The binder covered a surface of the acyl-coenzyme A thioesterase THEM4, from a Chloroflexota bacterium, made up of an exposed strand, its neighbouring loops, a short stretch of helix and the end of the chain. Hydrophobic side chains lay there among charged ones. The binder was an 86-residue helical miniprotein that met this surface mainly through its first helix. All structures were modelled rather than measured, so every effect on binding described here is a prediction.

Target sequence: MNVQPSSRQCFLCGVENPIGLKLSFYELGDGRVATRFLPQQRHQGYPGVLHGGIASALLDETIGRTLTPLGIWAMTVELNVRYHKPIPLREPVIVIGEMVRLRSRMMEGKGEIRLNDGSIAASAQARYVRLTAQQTDTYRSELGYWDVIEDDQASRIETERALQRILEE

Starting binder sequence: DDNDTPEERERNMDRALRLYLAYNREHRALRRLINRIRRSGGGVTPAQMAALVARLEAILRLIARLARLISNGRFRAVIRAVRAFQ

In silico complex, binder last:
Amino acid sequence: MNVQPSSRQCFLCGVENPIGLKLSFYELGDGRVATRFLPQQRHQGYPGVLHGGIASALLDETIGRTLTPLGIWAMTVELNVRYHKPIPLREPVIVIGEMVRLRSRMMEGKGEIRLNDGSIAASAQARYVRLTAQQTDTYRSELGYWDVIEDDQASRIETERALQRILEE
Amino acid sequence: DDNDTPEERERNMDRALRLYLAYNREHRALRRLINRIRRSGGGVTPAQMAALVARLEAILRLIARLARLISNGRFRAVIRAVRAFQ
């Protein structure tokens, strides 16, 4: 699995965001992207349960990052999330995204959050619109950086093991 | 490329992106088949060999279609798609 770049301040990947999740995103080699997340108490909505807004952010980012290998920069224009069951704190989850329709200016993707037992806790459908060259240049110049910052072997191995167990492909 | 109309460039990008998605599906299907054979612990049966060959042929056809788009000068989108095959 190849690790994707991080920016400075992104809520999901930003290594310098003090309230960010600081996640690493991995390419599965078949167009899918995945990340592993361990919810902590500071991420709760109701006690013991991950906030639904954080679940939606995980889904949005993971689906959108399937465009990164294509060099496509896009903005979310629609995210529809279904919450199937509560996501407990202190148990790791796997978030997986893929594109289901790609057009030059619009893309549709789907994603899911899986619990450790392999069940789907949340799912999403998303629509993205490609940025213009000018918009891309503006946003990229303001990211701080877009680089592979850290490739932690322990985190990579844990993510690989979870994917093998969950996907049983 | 520079000689194409905007509409021609868009259609060619759409085609390359459709081939990219099809390649991803075939790649996943091939990996699933390989893993099922490994889990079974036996040798490869004639039926499993035929299925492997069929998946490989589908992948090769998709690669050949993408290569033709590169030869026809649609290569910004196709190069990105080919890089993503890595």

Each round altered the working design, the best obtained up to that point, and was judged against it. After R39K, the substitution in round 1, the binder was predicted to bind as before. Arg39, on the first helix, had only grazed Glu168 and Glu169 at the end of the target chain, and lysine made no persistent contact. The exchange kept the positive charge and gave up little, which probably explained the indifference. It was not retained.

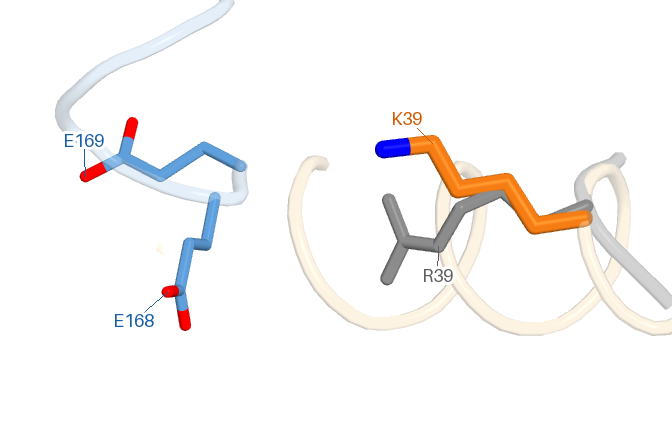
R39K beside target Glu168 and Glu169, with the old side chain in gray, the new one in orange and target residues in blue. These views use one predicted model apiece and draw its polar contacts as dashes; the text goes by what most predictions agree on, which may be fewer bonds.

As for L21Y and R28H in round 2, the binder ended up with far worse predicted binding. Leu21 had rested against Met99, Arg101 and Leu102 of the target strand, while Arg28 had formed salt bridges with target Asp30 and Glu98 and lain against target Arg32. The variant could not be placed reliably on the target. Tyrosine may have been too bulky for the strand, or the shorter, largely neutral histidine unable to replace the salt bridges. Both were discarded.

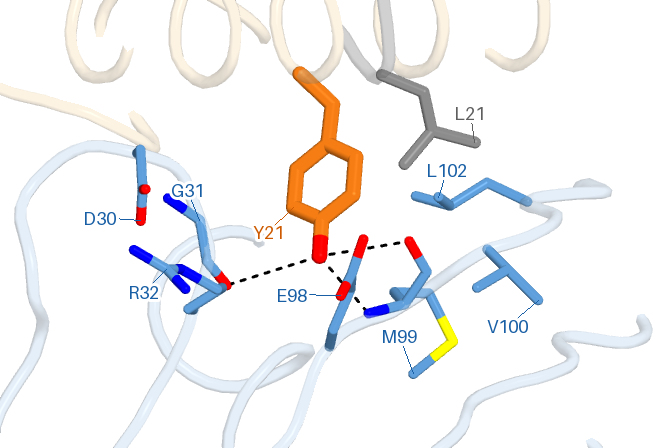
L21Y near target Met99, Val100 and Leu102, with Asp30, Arg32 and Glu98 also shown.

Round 3 compared L17F and R80Y with the working design, and the computed outcome was negative for binding. Phe17 kept the leucine's contacts with target Leu102 and Arg103 and also reached Ile72. On the third helix, Arg80 had touched target Leu70 near the similarly charged Arg130, whereas Tyr80 lay against Pro69. Binder Asp14 lost its contact with target Arg103 and a hydrogen bond to Ser104. These losses may have outweighed the gains, but neither substitution could be blamed separately, and neither was kept.

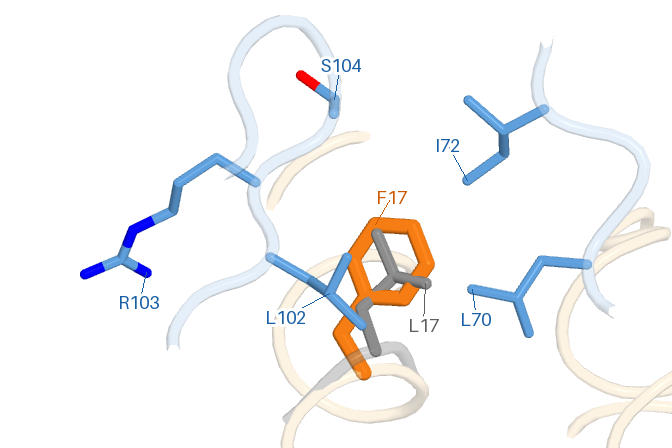
L17F among target Ile72, Leu102, Arg103 and Ser104.

After D14W and A84I in round 4, the binder was expected to bind much more loosely. Asp14 had touched target Arg103 and hydrogen-bonded to Ser104, including its backbone. Trp14 instead met Leu70, Ile72 and Leu102 in a shifted pose, while Ile84 pressed on target Pro69 and Leu70, which alanine had only brushed. Binder Glu10 and Met13 both let go of Ser104. The new hydrophobic contacts apparently did not compensate for leaving that loop, and the pair was dropped.

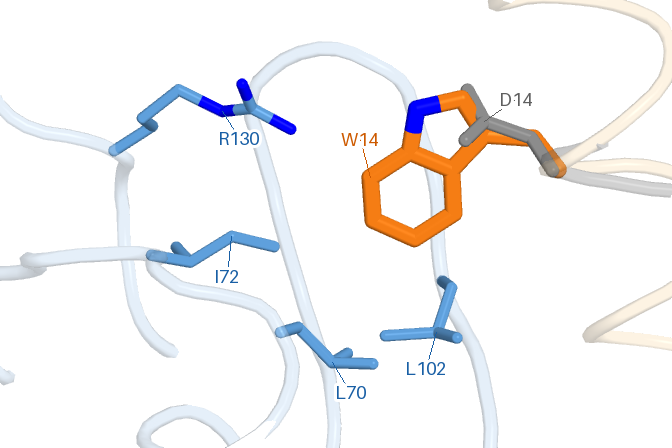
D14W with target Leu70, Ile72, Leu102 and Arg130, the old binder superimposed on the new pose.

With Y23F in round 5, predicted binding ended up about where it had been. Neither side chain at this first-helix position engaged the target consistently, so the missing hydroxyl group presumably mattered little. The working design stayed as it was.

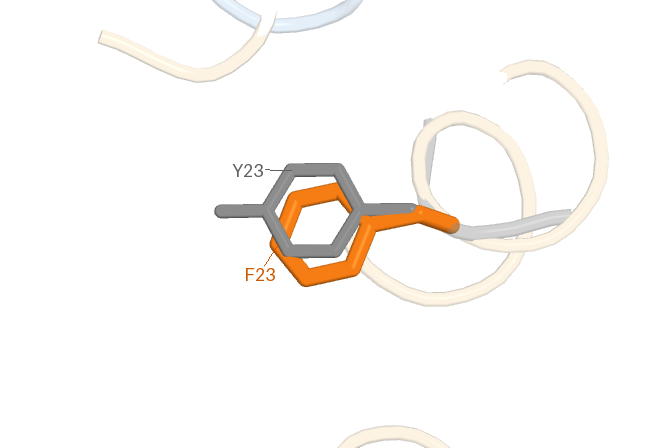
Y23F, with no target residue near enough to be drawn.

Round 6 set L17W against the working design, with a computed outcome strongly positive for binding. Leucine had touched target Leu102 and Arg103, and tryptophan extended this to Ile72, Ser104 and Met107. Its broad indole ring plausibly buried more of this largely hydrophobic patch. The pose shifted, bringing binder Leu60 onto target Gly29 and binder Ile70 onto target Leu70, while binder Arg28 hydrogen-bonded to the backbone of target Asp30. Although binder Asp14 lost a hydrogen bond to Ser104 and binder Tyr20 left Leu102, the variant became the working design.

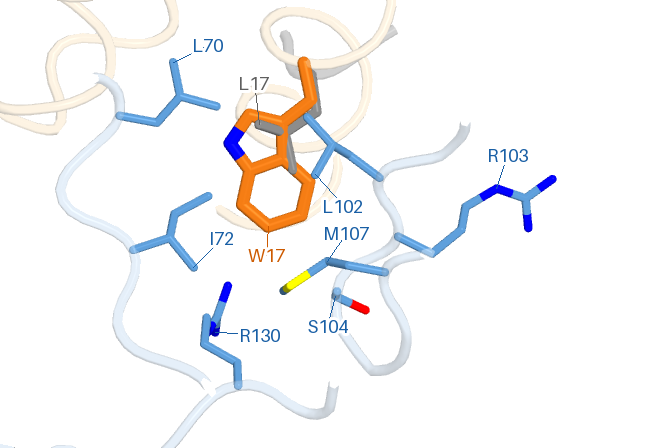
L17W surrounded by target Ile72, Leu102, Arg103, Ser104 and Met107.

After L30V in round 7, the binder was predicted to hold the target far more loosely. Neither residue had a lasting contact with the target, yet the pose moved, and binder Trp17 lost target Ser104 and Met107 while gaining Leu70. Valine is smaller than leucine and less suited to helices, so it may have disturbed the first helix or its support within the binder. Leu30 was kept.

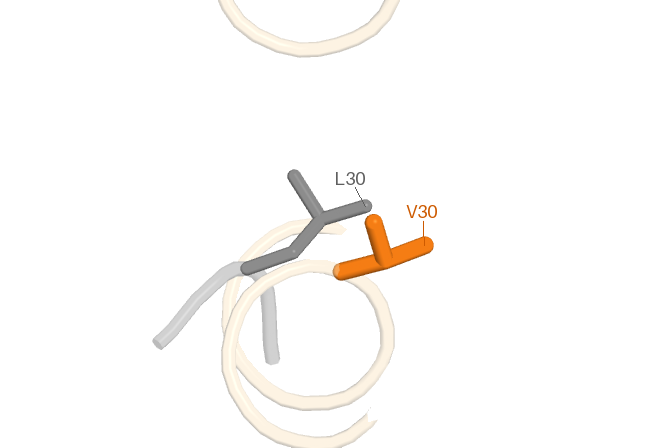
L30V, shown without target residues because none lies close enough.

As for E10M and A67L in round 8, modelled binding ended up much worse. Glu10 had hydrogen-bonded to target Ser104, which methionine scarcely reached. Ala67, on the second helix, had sat against target Pro69, whereas leucine only skimmed Asp30, Gly31 and Leu70. In the shifted pose, binder Trp17 moved from target Ile72 and Arg103 towards Met99 and Val100. Either the lost polar contact or the added bulk could have displaced the binder, and both substitutions were set aside.

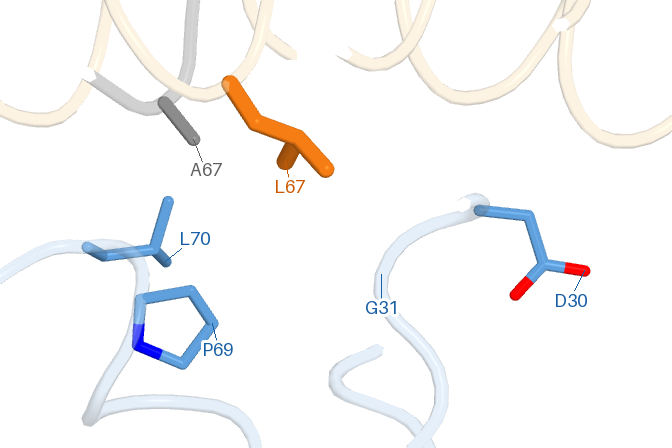
A67L near target Asp30, Gly31, Pro69 and Leu70.

In round 9, E10Q and D14N were compared with the working design, and the computed outcome was flat. Gln10 made only slight contact with target Ser104 in place of the glutamate's hydrogen bond. Asn14, like Asp14 in this design, stayed at the margin of target Arg103 and Ser104. With Trp17 present, the two negative charges therefore seemed dispensable when replaced by amides of similar size. The pair was not adopted.

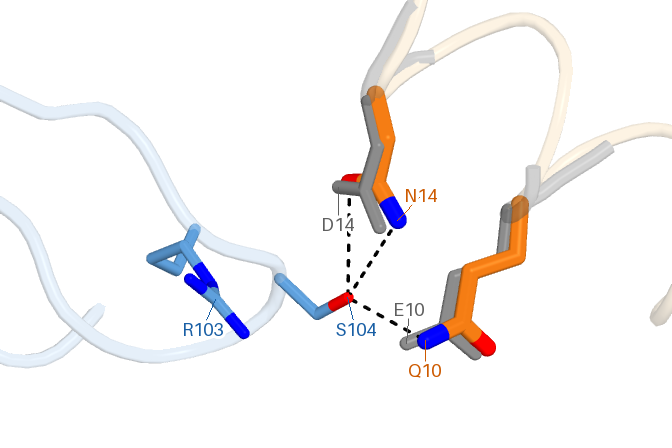
D14N and E10Q opposite target Arg103 and Ser104.

After E10Q and R31Y in round 10, the binder was expected to bind far more weakly. Glu10 had hydrogen-bonded to target Ser104, and Arg31, despite lying near target Arg32, had hydrogen-bonded to the backbone of target Leu167. No dependable binding arrangement emerged for the variant. Because E10Q had been tolerated alongside D14N, suspicion fell on the rigid, uncharged tyrosine, although it was not tested alone. Neither was carried forward.

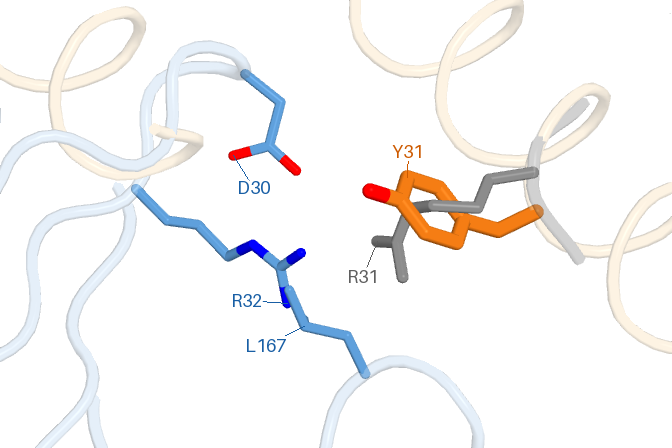
R31Y with target Asp30, Arg32 and Leu167, the variant superimposed on the earlier design's pose.

With W17L and R18E in round 11, the binder ended up with much poorer predicted binding. Leu17 retained target Leu102 and Arg103 but gave up Ile72, Ser104 and Met107. Glu18 formed a salt bridge with target Arg103, where Arg18 had made no regular contact. The pose shifted, and binder Met13, Leu60 and Ile70 lost target Arg130, Gly29 and Leu70, respectively. An exposed salt bridge often yields little against competing water, and this one apparently could not offset those losses. The working design kept Trp17 and Arg18.

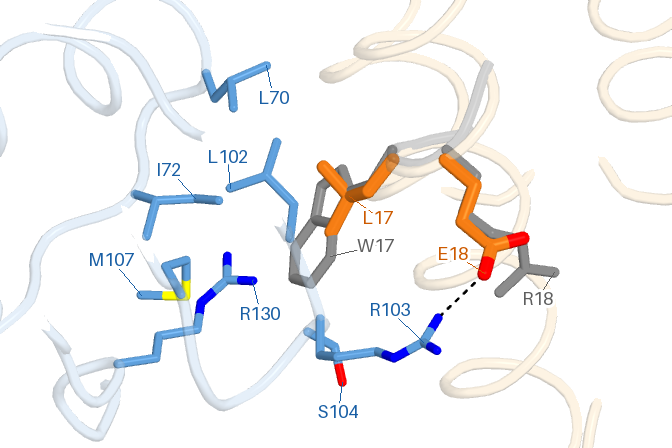
W17L and R18E facing target Ile72, Leu102, Arg103, Ser104 and Met107.

Round 12 weighed W17L and N72Q against the working design, and the computed outcome was positive for binding. Leu17 again touched only target Leu102 and Arg103, but binder Met13 now reached Ile72, Glu10 formed a salt bridge with target Arg105, and Asp14 regained its hydrogen bond to Ser104. Neither asparagine nor glutamine at binder position 72 engaged the target persistently. Glutamine is more favourable in helices and may have steadied the second helix, although the contacts did not establish this. Both substitutions entered the working design.

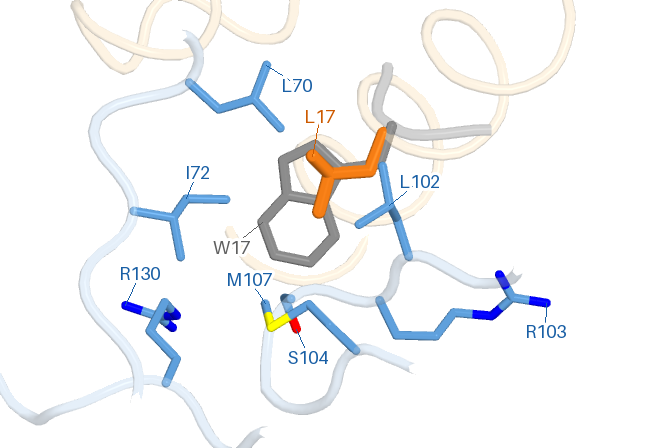
W17L beside target Ile72, Leu102, Arg103, Ser104 and Met107.

After L17S and R28E in round 13, the binder was predicted to bind far more loosely. Leu17 had covered target Leu102 and Arg103, and Arg28 had lain against target Arg32 while pairing with Glu98. The variant had no trustworthy placement. Serine removed most of a hydrophobic side chain, and glutamate, though complementary to Arg32, might have been repelled by Glu98. Either could have been responsible, and both were rejected.

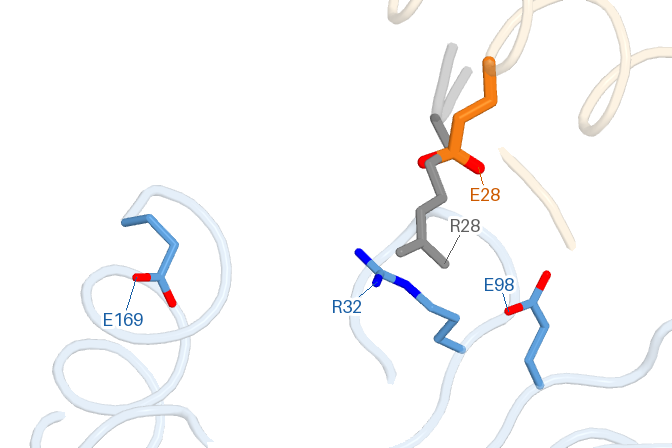
R28E near target Arg32, Glu98 and Glu169.

As for Y20W in round 14, modelled binding ended up far worse. Tryptophan kept the tyrosine's contacts with target Leu70 and Leu102 and added Gly31. However, binder Met13 lost target Ile72 and Arg130, and binder His27 lost target Asp30. The larger ring may have wedged the first helix away from its partners on either side. Tyr20 was retained.

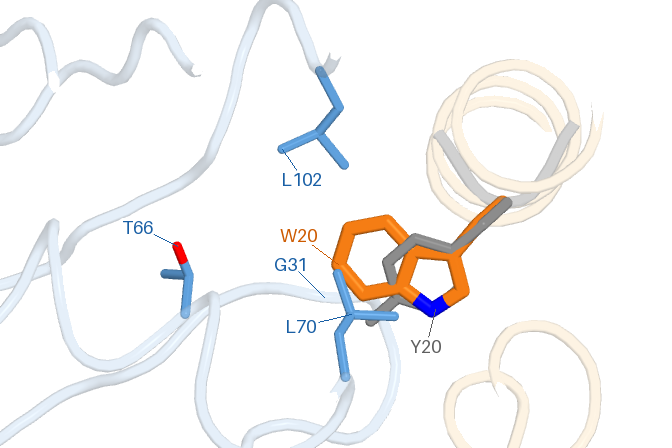
Y20W among target Gly31, Thr66, Leu70 and Leu102.

In round 15, A67L was compared with the working design, and the computed outcome was negative for binding. Leucine added target Leu70 to the alanine's contact with Pro69, but binder Ser71 lost both its contact with Leu70 and the hydrogen bond between their backbones. As round 8 had also allowed, extra bulk here probably hindered the second helix from sitting close. The substitution was discarded.

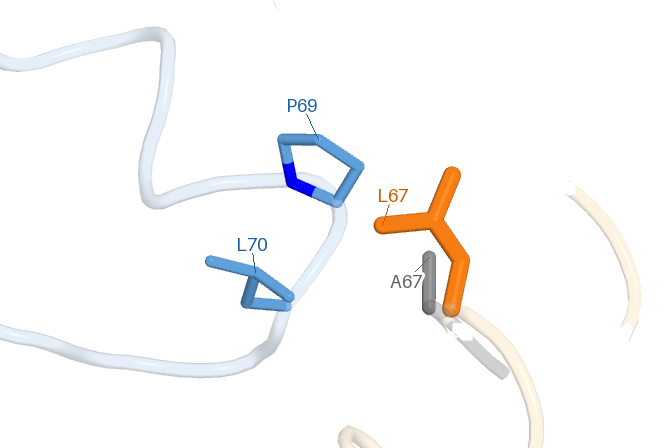
A67L against target Pro69 and Leu70.

The design from round 12 was thus the best overall, with a confidently modelled interface and far better predicted binding than the start. Since position 17 had returned to leucine, it differed from the start only by N72Q, a gain that no direct contact of that residue explained.

Final binder sequence: DDNDTPEERERNMDRALRLYLAYNREHRALRRLINRIRRSGGGVTPAQMAALVARLEAILRLIARLARLISQGRFRAVIRAVRAFQ

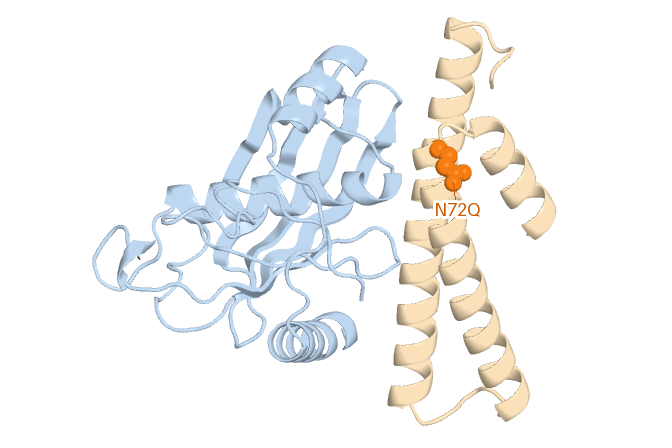
The final complex, with the target in pale blue, the binder in pale orange and the side chain that differs from the start as orange spheres.

Taken together, the predictions favoured a first helix presenting hydrophobic side chains around target Leu102: leucine or tryptophan at binder position 17, tyrosine at 20 and leucine at 21. At one end, the favoured design offered polar residues at 10 and 14 to the target's Ser104 loop, with Met13 against Ile72. Further along, it kept Arg28 paired with target Glu98 and preserved Arg31, although the evidence for these arginines and Leu21 came from paired substitutions. On the second helix, the models preferred a small residue at 67, leaving Ser71 close to the backbone of target Leu70, and glutamine at 72. They argued against tryptophan at 20, leucine at 67 and valine at 30, and more generally against adding bulk or a salt bridge at the expense of neighbouring contacts.